# Mutating a minibinder against a YlbF family regulator

The target is a YlbF family regulator from an Oscillospiraceae bacterium.

Target sequence: MDIIELSRELGRKIQQEESYVALQEANKAVEADEALQALIGEFNLHKLQLNEKLTAAERDEEAIKELNTKMRTLYADIMANDSMIKLNEAKNTFDGIMQRVFAIVSNSANGEDPNTTDYHACTGSCSTCGGCH

Starting binder sequence: SLKRALERLLEEAKSMTADEAAEALRRYARRVEESPEASPQQKKKASALFDVRLEDIEEASGEPEAARKELVLTSIPIALIVLFN

Predicted starting complex, target first:
Amino acid sequence: MDIIELSRELGRKIQQEESYVALQEANKAVEADEALQALIGEFNLHKLQLNEKLTAAERDEEAIKELNTKMRTLYADIMANDSMIKLNEAKNTFDGIMQRVFAIVSNSANGEDPNTTDYHACTGSCSTCGGCH
Amino acid sequence: SLKRALERLLEEAKSMTADEAAEALRRYARRVEESPEASPQQKKKASALFDVRLEDIEEASGEPEAARKELVLTSIPIALIVLFN
């Protein structure tokens, strides 16, 4: 099996990960959660209004403060939503797995031992992390 | 990059006091203002946003540490969305 076929096998295994499946299900739940979608819609409306105020010729500081406060409250409500919590948990788990997969492949391509290399956190030295992945 | 620096600040601020996080945000605001990477439009938006946000944080100086910390931590994601999206 050549390197391209191994990469396709890896892709199939990634889609079999429990966290991948959970992420797909969580995305569907977010799309179906009408209360959450209403919060997101309201947040996006205030985002457009804030961008308008931030680029205006005259700075309306009270409007910027009010919009910022409303968006902060909405952001907290969105992040506390159960569908959103499940999405973020699945995303964090899946991203962690993918971070390790990419690190092993990238580190091996840079000469590290594939049998022992793994992800290591960037500790302020980008040269050891291959660009602070 | 300016975006990655703000993302890093969001993570680092979790382990800071509210005063430390506010000072780090003030340093970030100066970095944007002085950066050749930032467009004039980004500098205008950042100036408007951070002047108001830092004032809000200073006005909260008499509130409990947990409330002040929440103000900073929820403010940074809004800044990320507004400045880089």

Every structure and every effect on binding described here is a computational prediction, not a measurement.

## Around the target's L54 and the loop beside it

What happens if the binder takes E55R and V82W together? E55, on helix 3, sits near the like charge of target E61, while V82, on helix 4, only grazes target L50, N51 and L54.

Predicted binding is greatly reduced, and the mutant has no reliable bound structure. The bulky tryptophan may not fit, although this pair cannot show which mutation is responsible.

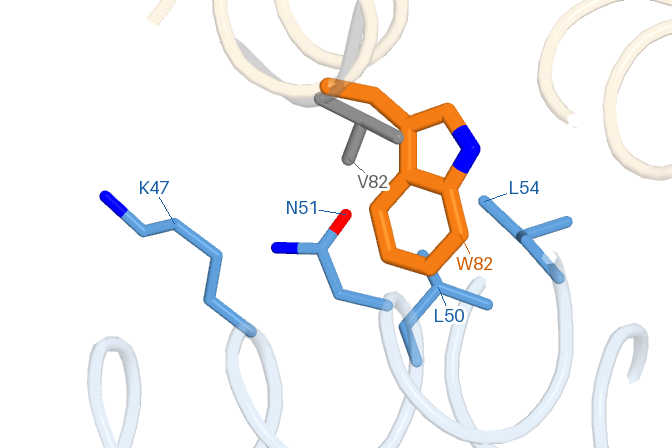
V82W, overlaid on the earlier design's pose beside target K47, L50, N51 and L54, with the old side chain gray, the new one orange and target residues blue. Throughout, dashed lines are the polar contacts of just the one model drawn; only those that persist from model to model count as bonds in the text.

Binder S47, on helix 3, hydrogen bonds to R59 in the target's loop. How does S47D fare beside that positive charge?

It is expected to hurt. A salt bridge looks plausible on paper, but the mutant cannot be placed with confidence, so its contacts offer no explanation.

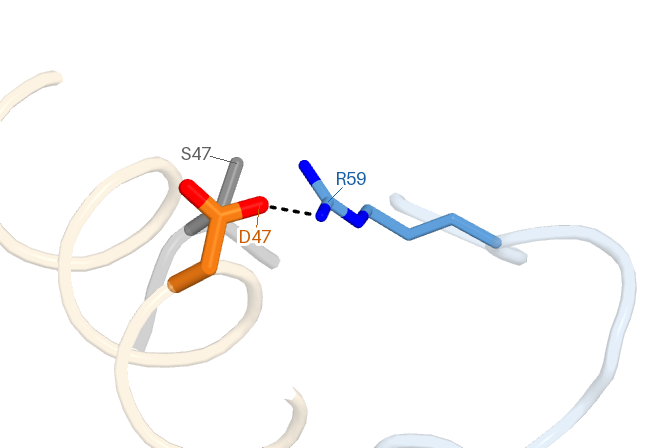
S47D beside target R59.

What about K44L? This helix 3 lysine hydrogen bonds to the backbone of target T55 and A56 and rests against T55.

Predicted affinity is far lower, and no convincing complex emerges. Leucine's side chain cannot donate hydrogen bonds, so the binder probably loses a hold on the target's backbone.

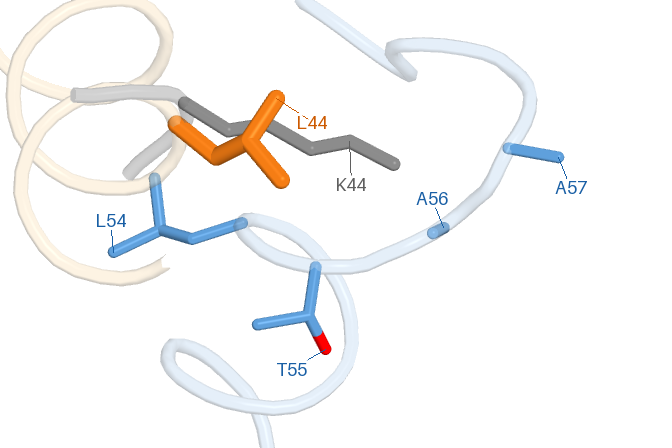
K44L, overlaid on the earlier pose, with target L54, T55, A56 and A57.

Suppose K44R keeps that charge while K45L removes the one next door: what then? Binder K44 holds the target's backbone, and K45 hydrogen bonds to target N51 while lying against L54 and T55.

The predicted effect is negative, and the new contacts are uncertain. Leucine cannot keep the bond to N51, and arginine may meet the backbone differently, so either mutation could contribute.

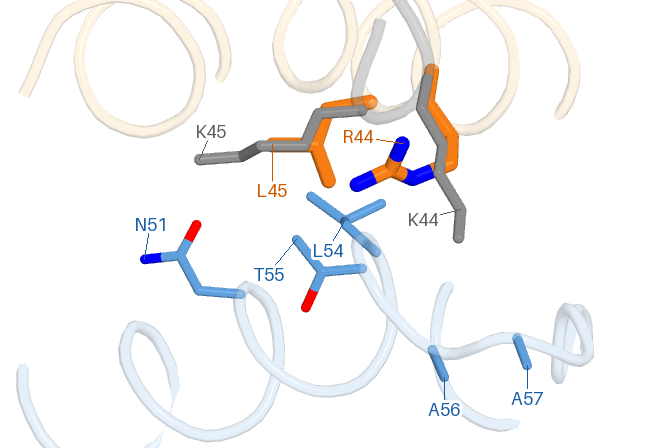
K44R and K45L, overlaid on the earlier pose, with target N51, L54, T55, A56 and A57.

One turn along helix 3, A48 nestles against target L54 and R59. What does A48Q do?

Predicted binding is reduced, with no dependable picture of the complex. Alanine may fill a space too tight for a longer, polar side chain.

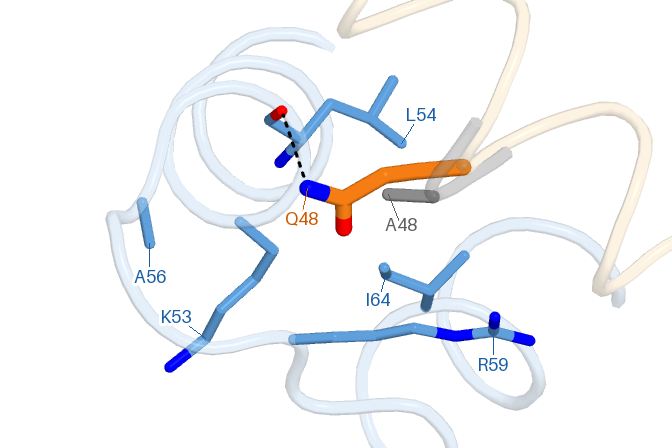
A48Q among target K53, L54, A56, R59 and I64.

How does K45Q compare with the lysine, which bonds to target N51 and leans on L54 and T55?

Predicted affinity is lower, and the mutant's placement is unresolved. Glutamine can still form hydrogen bonds, which suggests that lysine's reach or positive charge matters too.

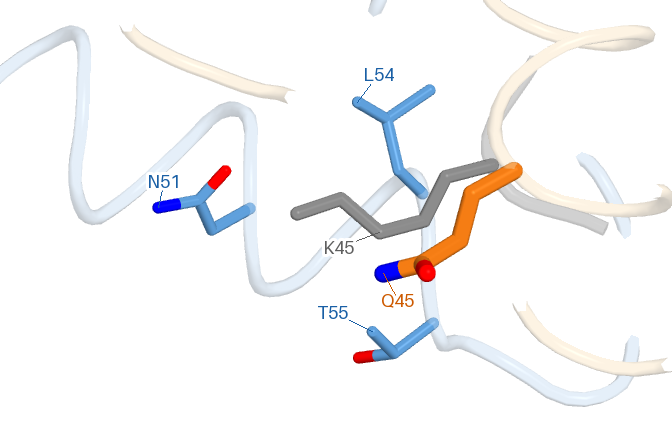
K45Q beside target N51, L54 and T55.

## The nonpolar contacts and their charged neighbours

On binder helix 4, I78 lies against target F43 and M71. What follows from I78E?

It is expected to hurt badly, and no trustworthy bound arrangement is found. The likely cause is the cost of taking a carboxylate out of water and pressing it against nonpolar side chains.

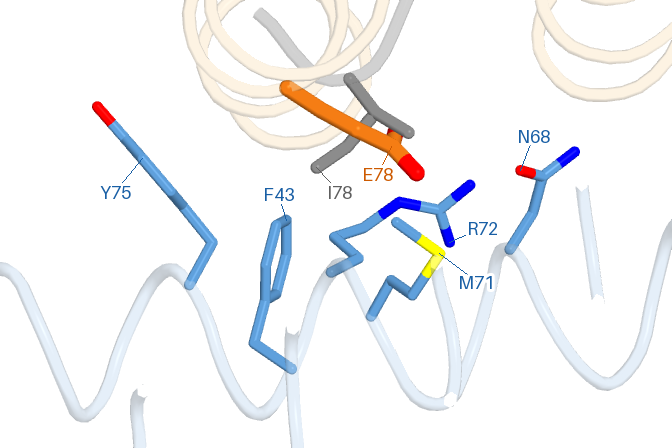
I78E among target F43, N68, M71, R72 and Y75.

What if helix 3 takes S47E and V52K? S47 hydrogen bonds to target R59, and V52 sits against target E61, I64 and K65.

The predicted effect is strongly negative, leaving no reliable contacts to inspect. Each new charge has an opposite charge nearby, but lysine may spoil the close fit against target I64, and glutamate may share the earlier aspartate's difficulty. Their contributions cannot be separated.

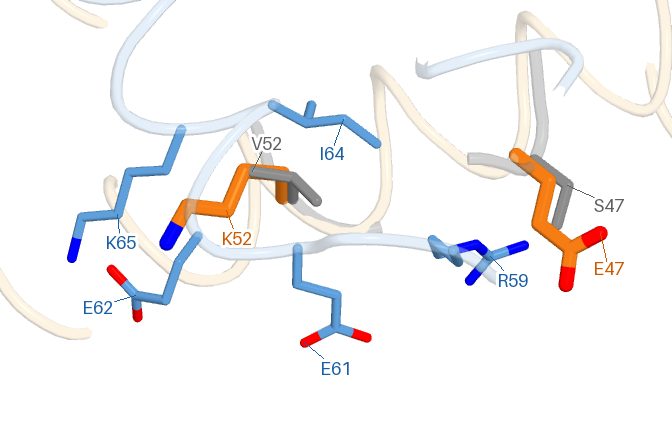
S47E and V52K, overlaid on the earlier pose, with target R59, E61, E62, I64 and K65.

Where does the pair K44E and E55L lead? Binder K44 bonds to the backbone of target T55 and A56, and binder E55 faces the like charge of target E61.

Predicted binding is reduced, and the binding geometry is in doubt. Glutamate cannot donate the hydrogen bonds that lysine does, a loss that plausibly outweighs any relief of repulsion at position 55.

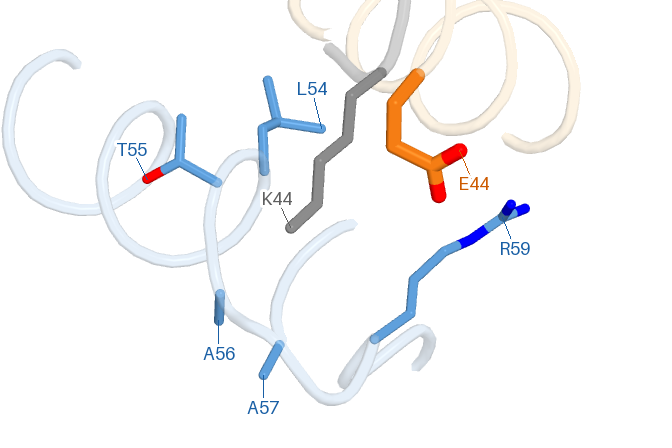
K44E beside target L54, T55, A56, A57 and R59.

How does the interface respond to I78V, which trims a carbon from the binder side chain touching target F43 and M71?

Predicted binding is essentially unchanged, so isoleucine stays. Valine still meets M71 but no longer reaches F43. Set beside I78E, this suggests that nonpolar character matters more here than that particular contact.

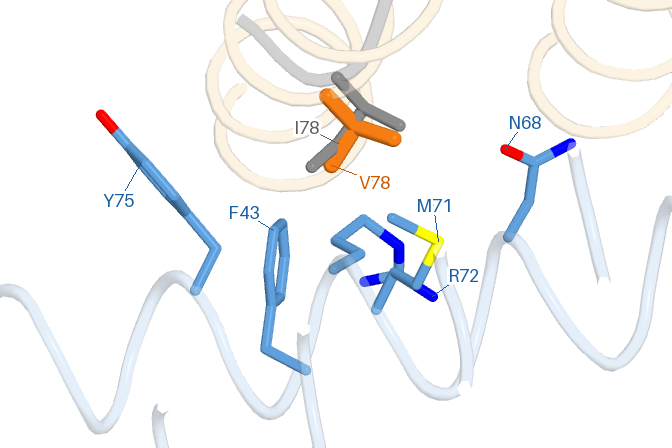
I78V among target F43, N68, M71, R72 and Y75.

And V82R on its own, where the binder's valine only brushes target L50, N51 and L54?

Predicted affinity is much lower, with no credible complex, so the starting design is still the running best. A long, charged side chain probably fits poorly beside the target's leucines. A lightly touching residue does not necessarily have room to grow.

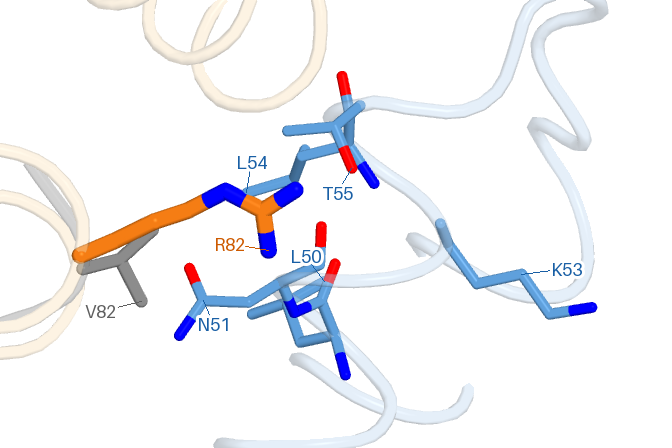
V82R, overlaid on the earlier pose, with target L50, N51, K53, L54 and T55.

## Along the target helix from E61 to R72

D56, on binder helix 3, lies against target K65 and forms a salt bridge with it. What comes of lengthening it with D56E?

The mutation is expected to help, and this mutant becomes the running best. E56 still touches K65, but the salt bridge is gone, so the contacts do not explain the gain.

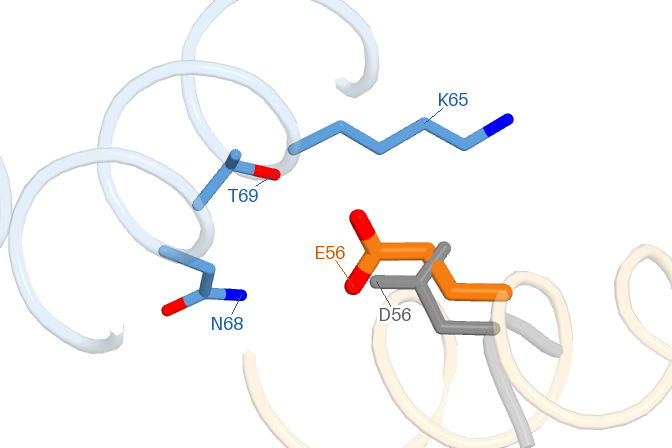
D56E beside target K65, N68 and T69.

With E56 in place, what do K45R and S75Y do together? Binder K45 bonds to target N51 and touches L54 and T55, while S75, on helix 4, has no lasting contact with the target.

Predicted binding is improved, and both mutations join the running best. R45 keeps the lysine's contacts, and the binder's new Y75 lies against target N68 and R72. Elsewhere, binder E56 gains a hydrogen bond to target N68, and binder V82 settles against target L50. The ring may help by covering unused surface, but neither mutation is tested alone.

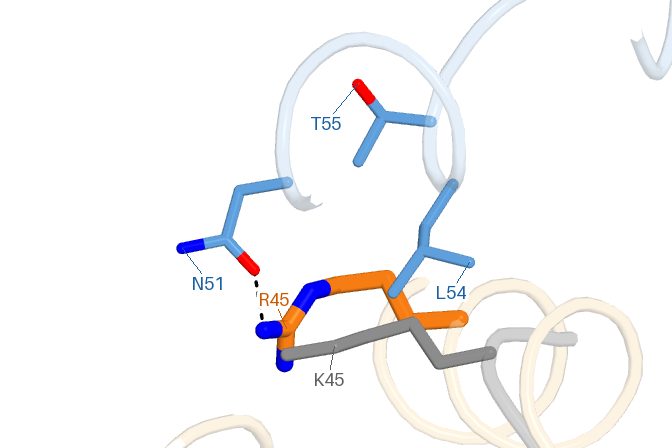
K45R beside target N51, L54 and T55.

R53, on helix 3, both touches target N68 and hydrogen bonds to it. Which way does R53M move the prediction?

Predicted affinity is higher, making this the running best. M53 keeps the contact with N68 without the hydrogen bond, and binder Y75 gains a hydrogen bond to target R72. Methionine may suit the spot because it supplies a flexible packing surface without bringing positive charge toward a helix that carries K65 and R72.

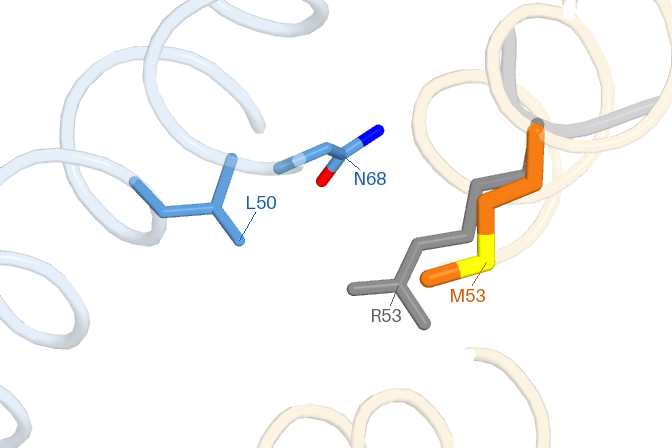
R53M with target L50 and N68.

What does E55R do alone, given that binder E55 still sits near the negative charge of target E61?

Predicted binding stays about the same, and the mutation is not kept. R55 does form a salt bridge with E61, but such pairs often yield little when water competes for both charges. This points toward V82W as the trouble in the first mutant, though the surrounding sequence has since changed.

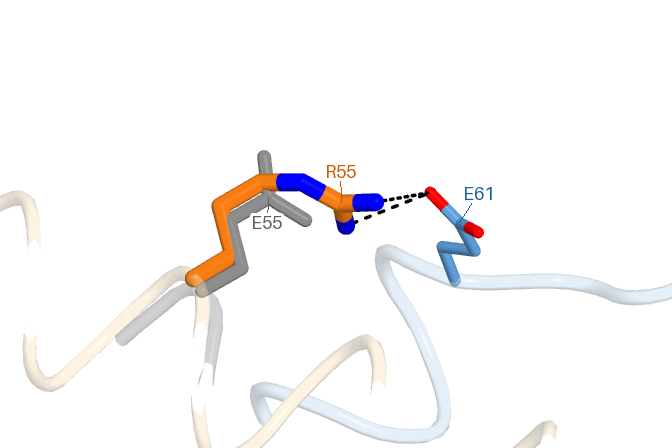
E55R beside target E61.

What if E55R comes with E56D, restoring the original aspartate? In the running best, E55 neighbours target E61, and E56 touches target K65 and hydrogen bonds to target N68.

The predicted effect is roughly neutral, and the running best stands. R55 forms a salt bridge with E61 and D56 with K65, while the hydrogen bonds from position 56 to N68 and from binder Y75 to target R72 disappear. Gains and losses may cancel, so glutamate's earlier advantage seems to depend on its surroundings.

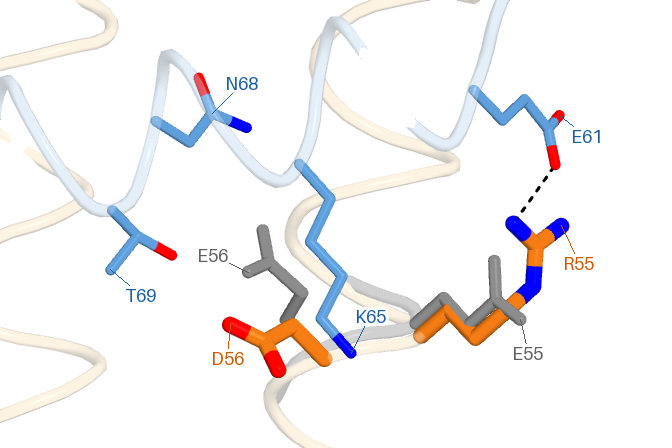
E55R and E56D with target E61, K65, N68 and T69.

How does E56Y fare, putting a ring where the binder's glutamate meets target K65 and bonds to target N68?

It is expected to hurt, so E56 stays. Y56 still touches K65, but the bond to N68 is lost, as is the one from binder Y75 to target R72. The previous mutant tolerates those same losses, so the likelier cause is the ring's bulk or the missing negative charge beside K65.

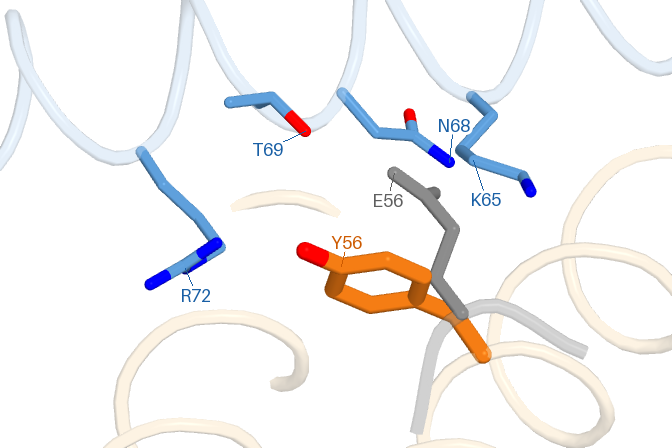
E56Y among target K65, N68, T69 and R72.

## The whole interface

The best design overall carries K45R, R53M, D56E and S75Y. Its predicted binding is greatly improved over the start, and its interface is modelled with confidence.

Final binder sequence: SLKRALERLLEEAKSMTADEAAEALRRYARRVEESPEASPQQKKRASALFDVMLEEIEEASGEPEAARKELVLTYIPIALIVLFN

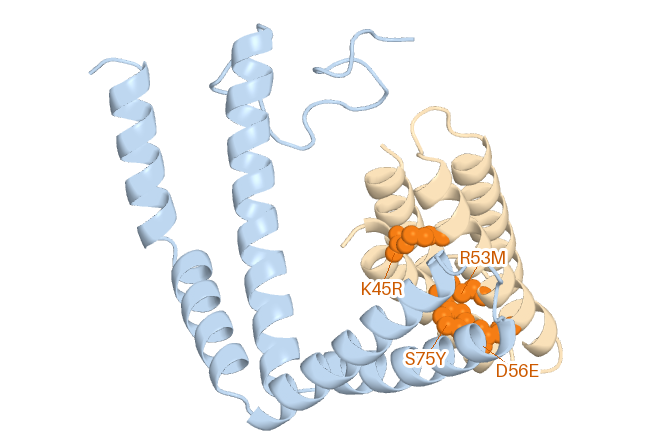
The final complex, with the target pale blue, the binder pale orange and the side chains that differ from the start as orange spheres.

So what does this target want from a binder? Near its loop, the predictions favor long, positive hydrogen bond donors on helix 3: lysine at 44 for the backbone of target T55 and A56, and arginine or lysine at 45 for target N51. They favor keeping S47 and A48 small beside target R59, which also pairs with binder D51.

Further along, the favored design has V52 against target I64, methionine at 53 against target N68, and an acid at 56 beside target K65. The sign of the charge at 55 appears to matter little. On helix 4, the predictions favor a nonpolar residue at 78, which together with P77 and I81 covers the target's F43, M71 and Y75. The binder's own Y75 adds contact with target N68 and R72, though its predicted benefit is seen only together with K45R.

The predictions disfavor leucine or glutamate at binder position 44, shorter neutral residues at 45, acids at 47, glutamine at 48, lysine at 52, tyrosine at 56, an acid at 78 and large side chains at 82, with some of that evidence coming only from paired mutations. An opposite charge nearby on the target is not, by itself, a reason to expect that adding a charge will help.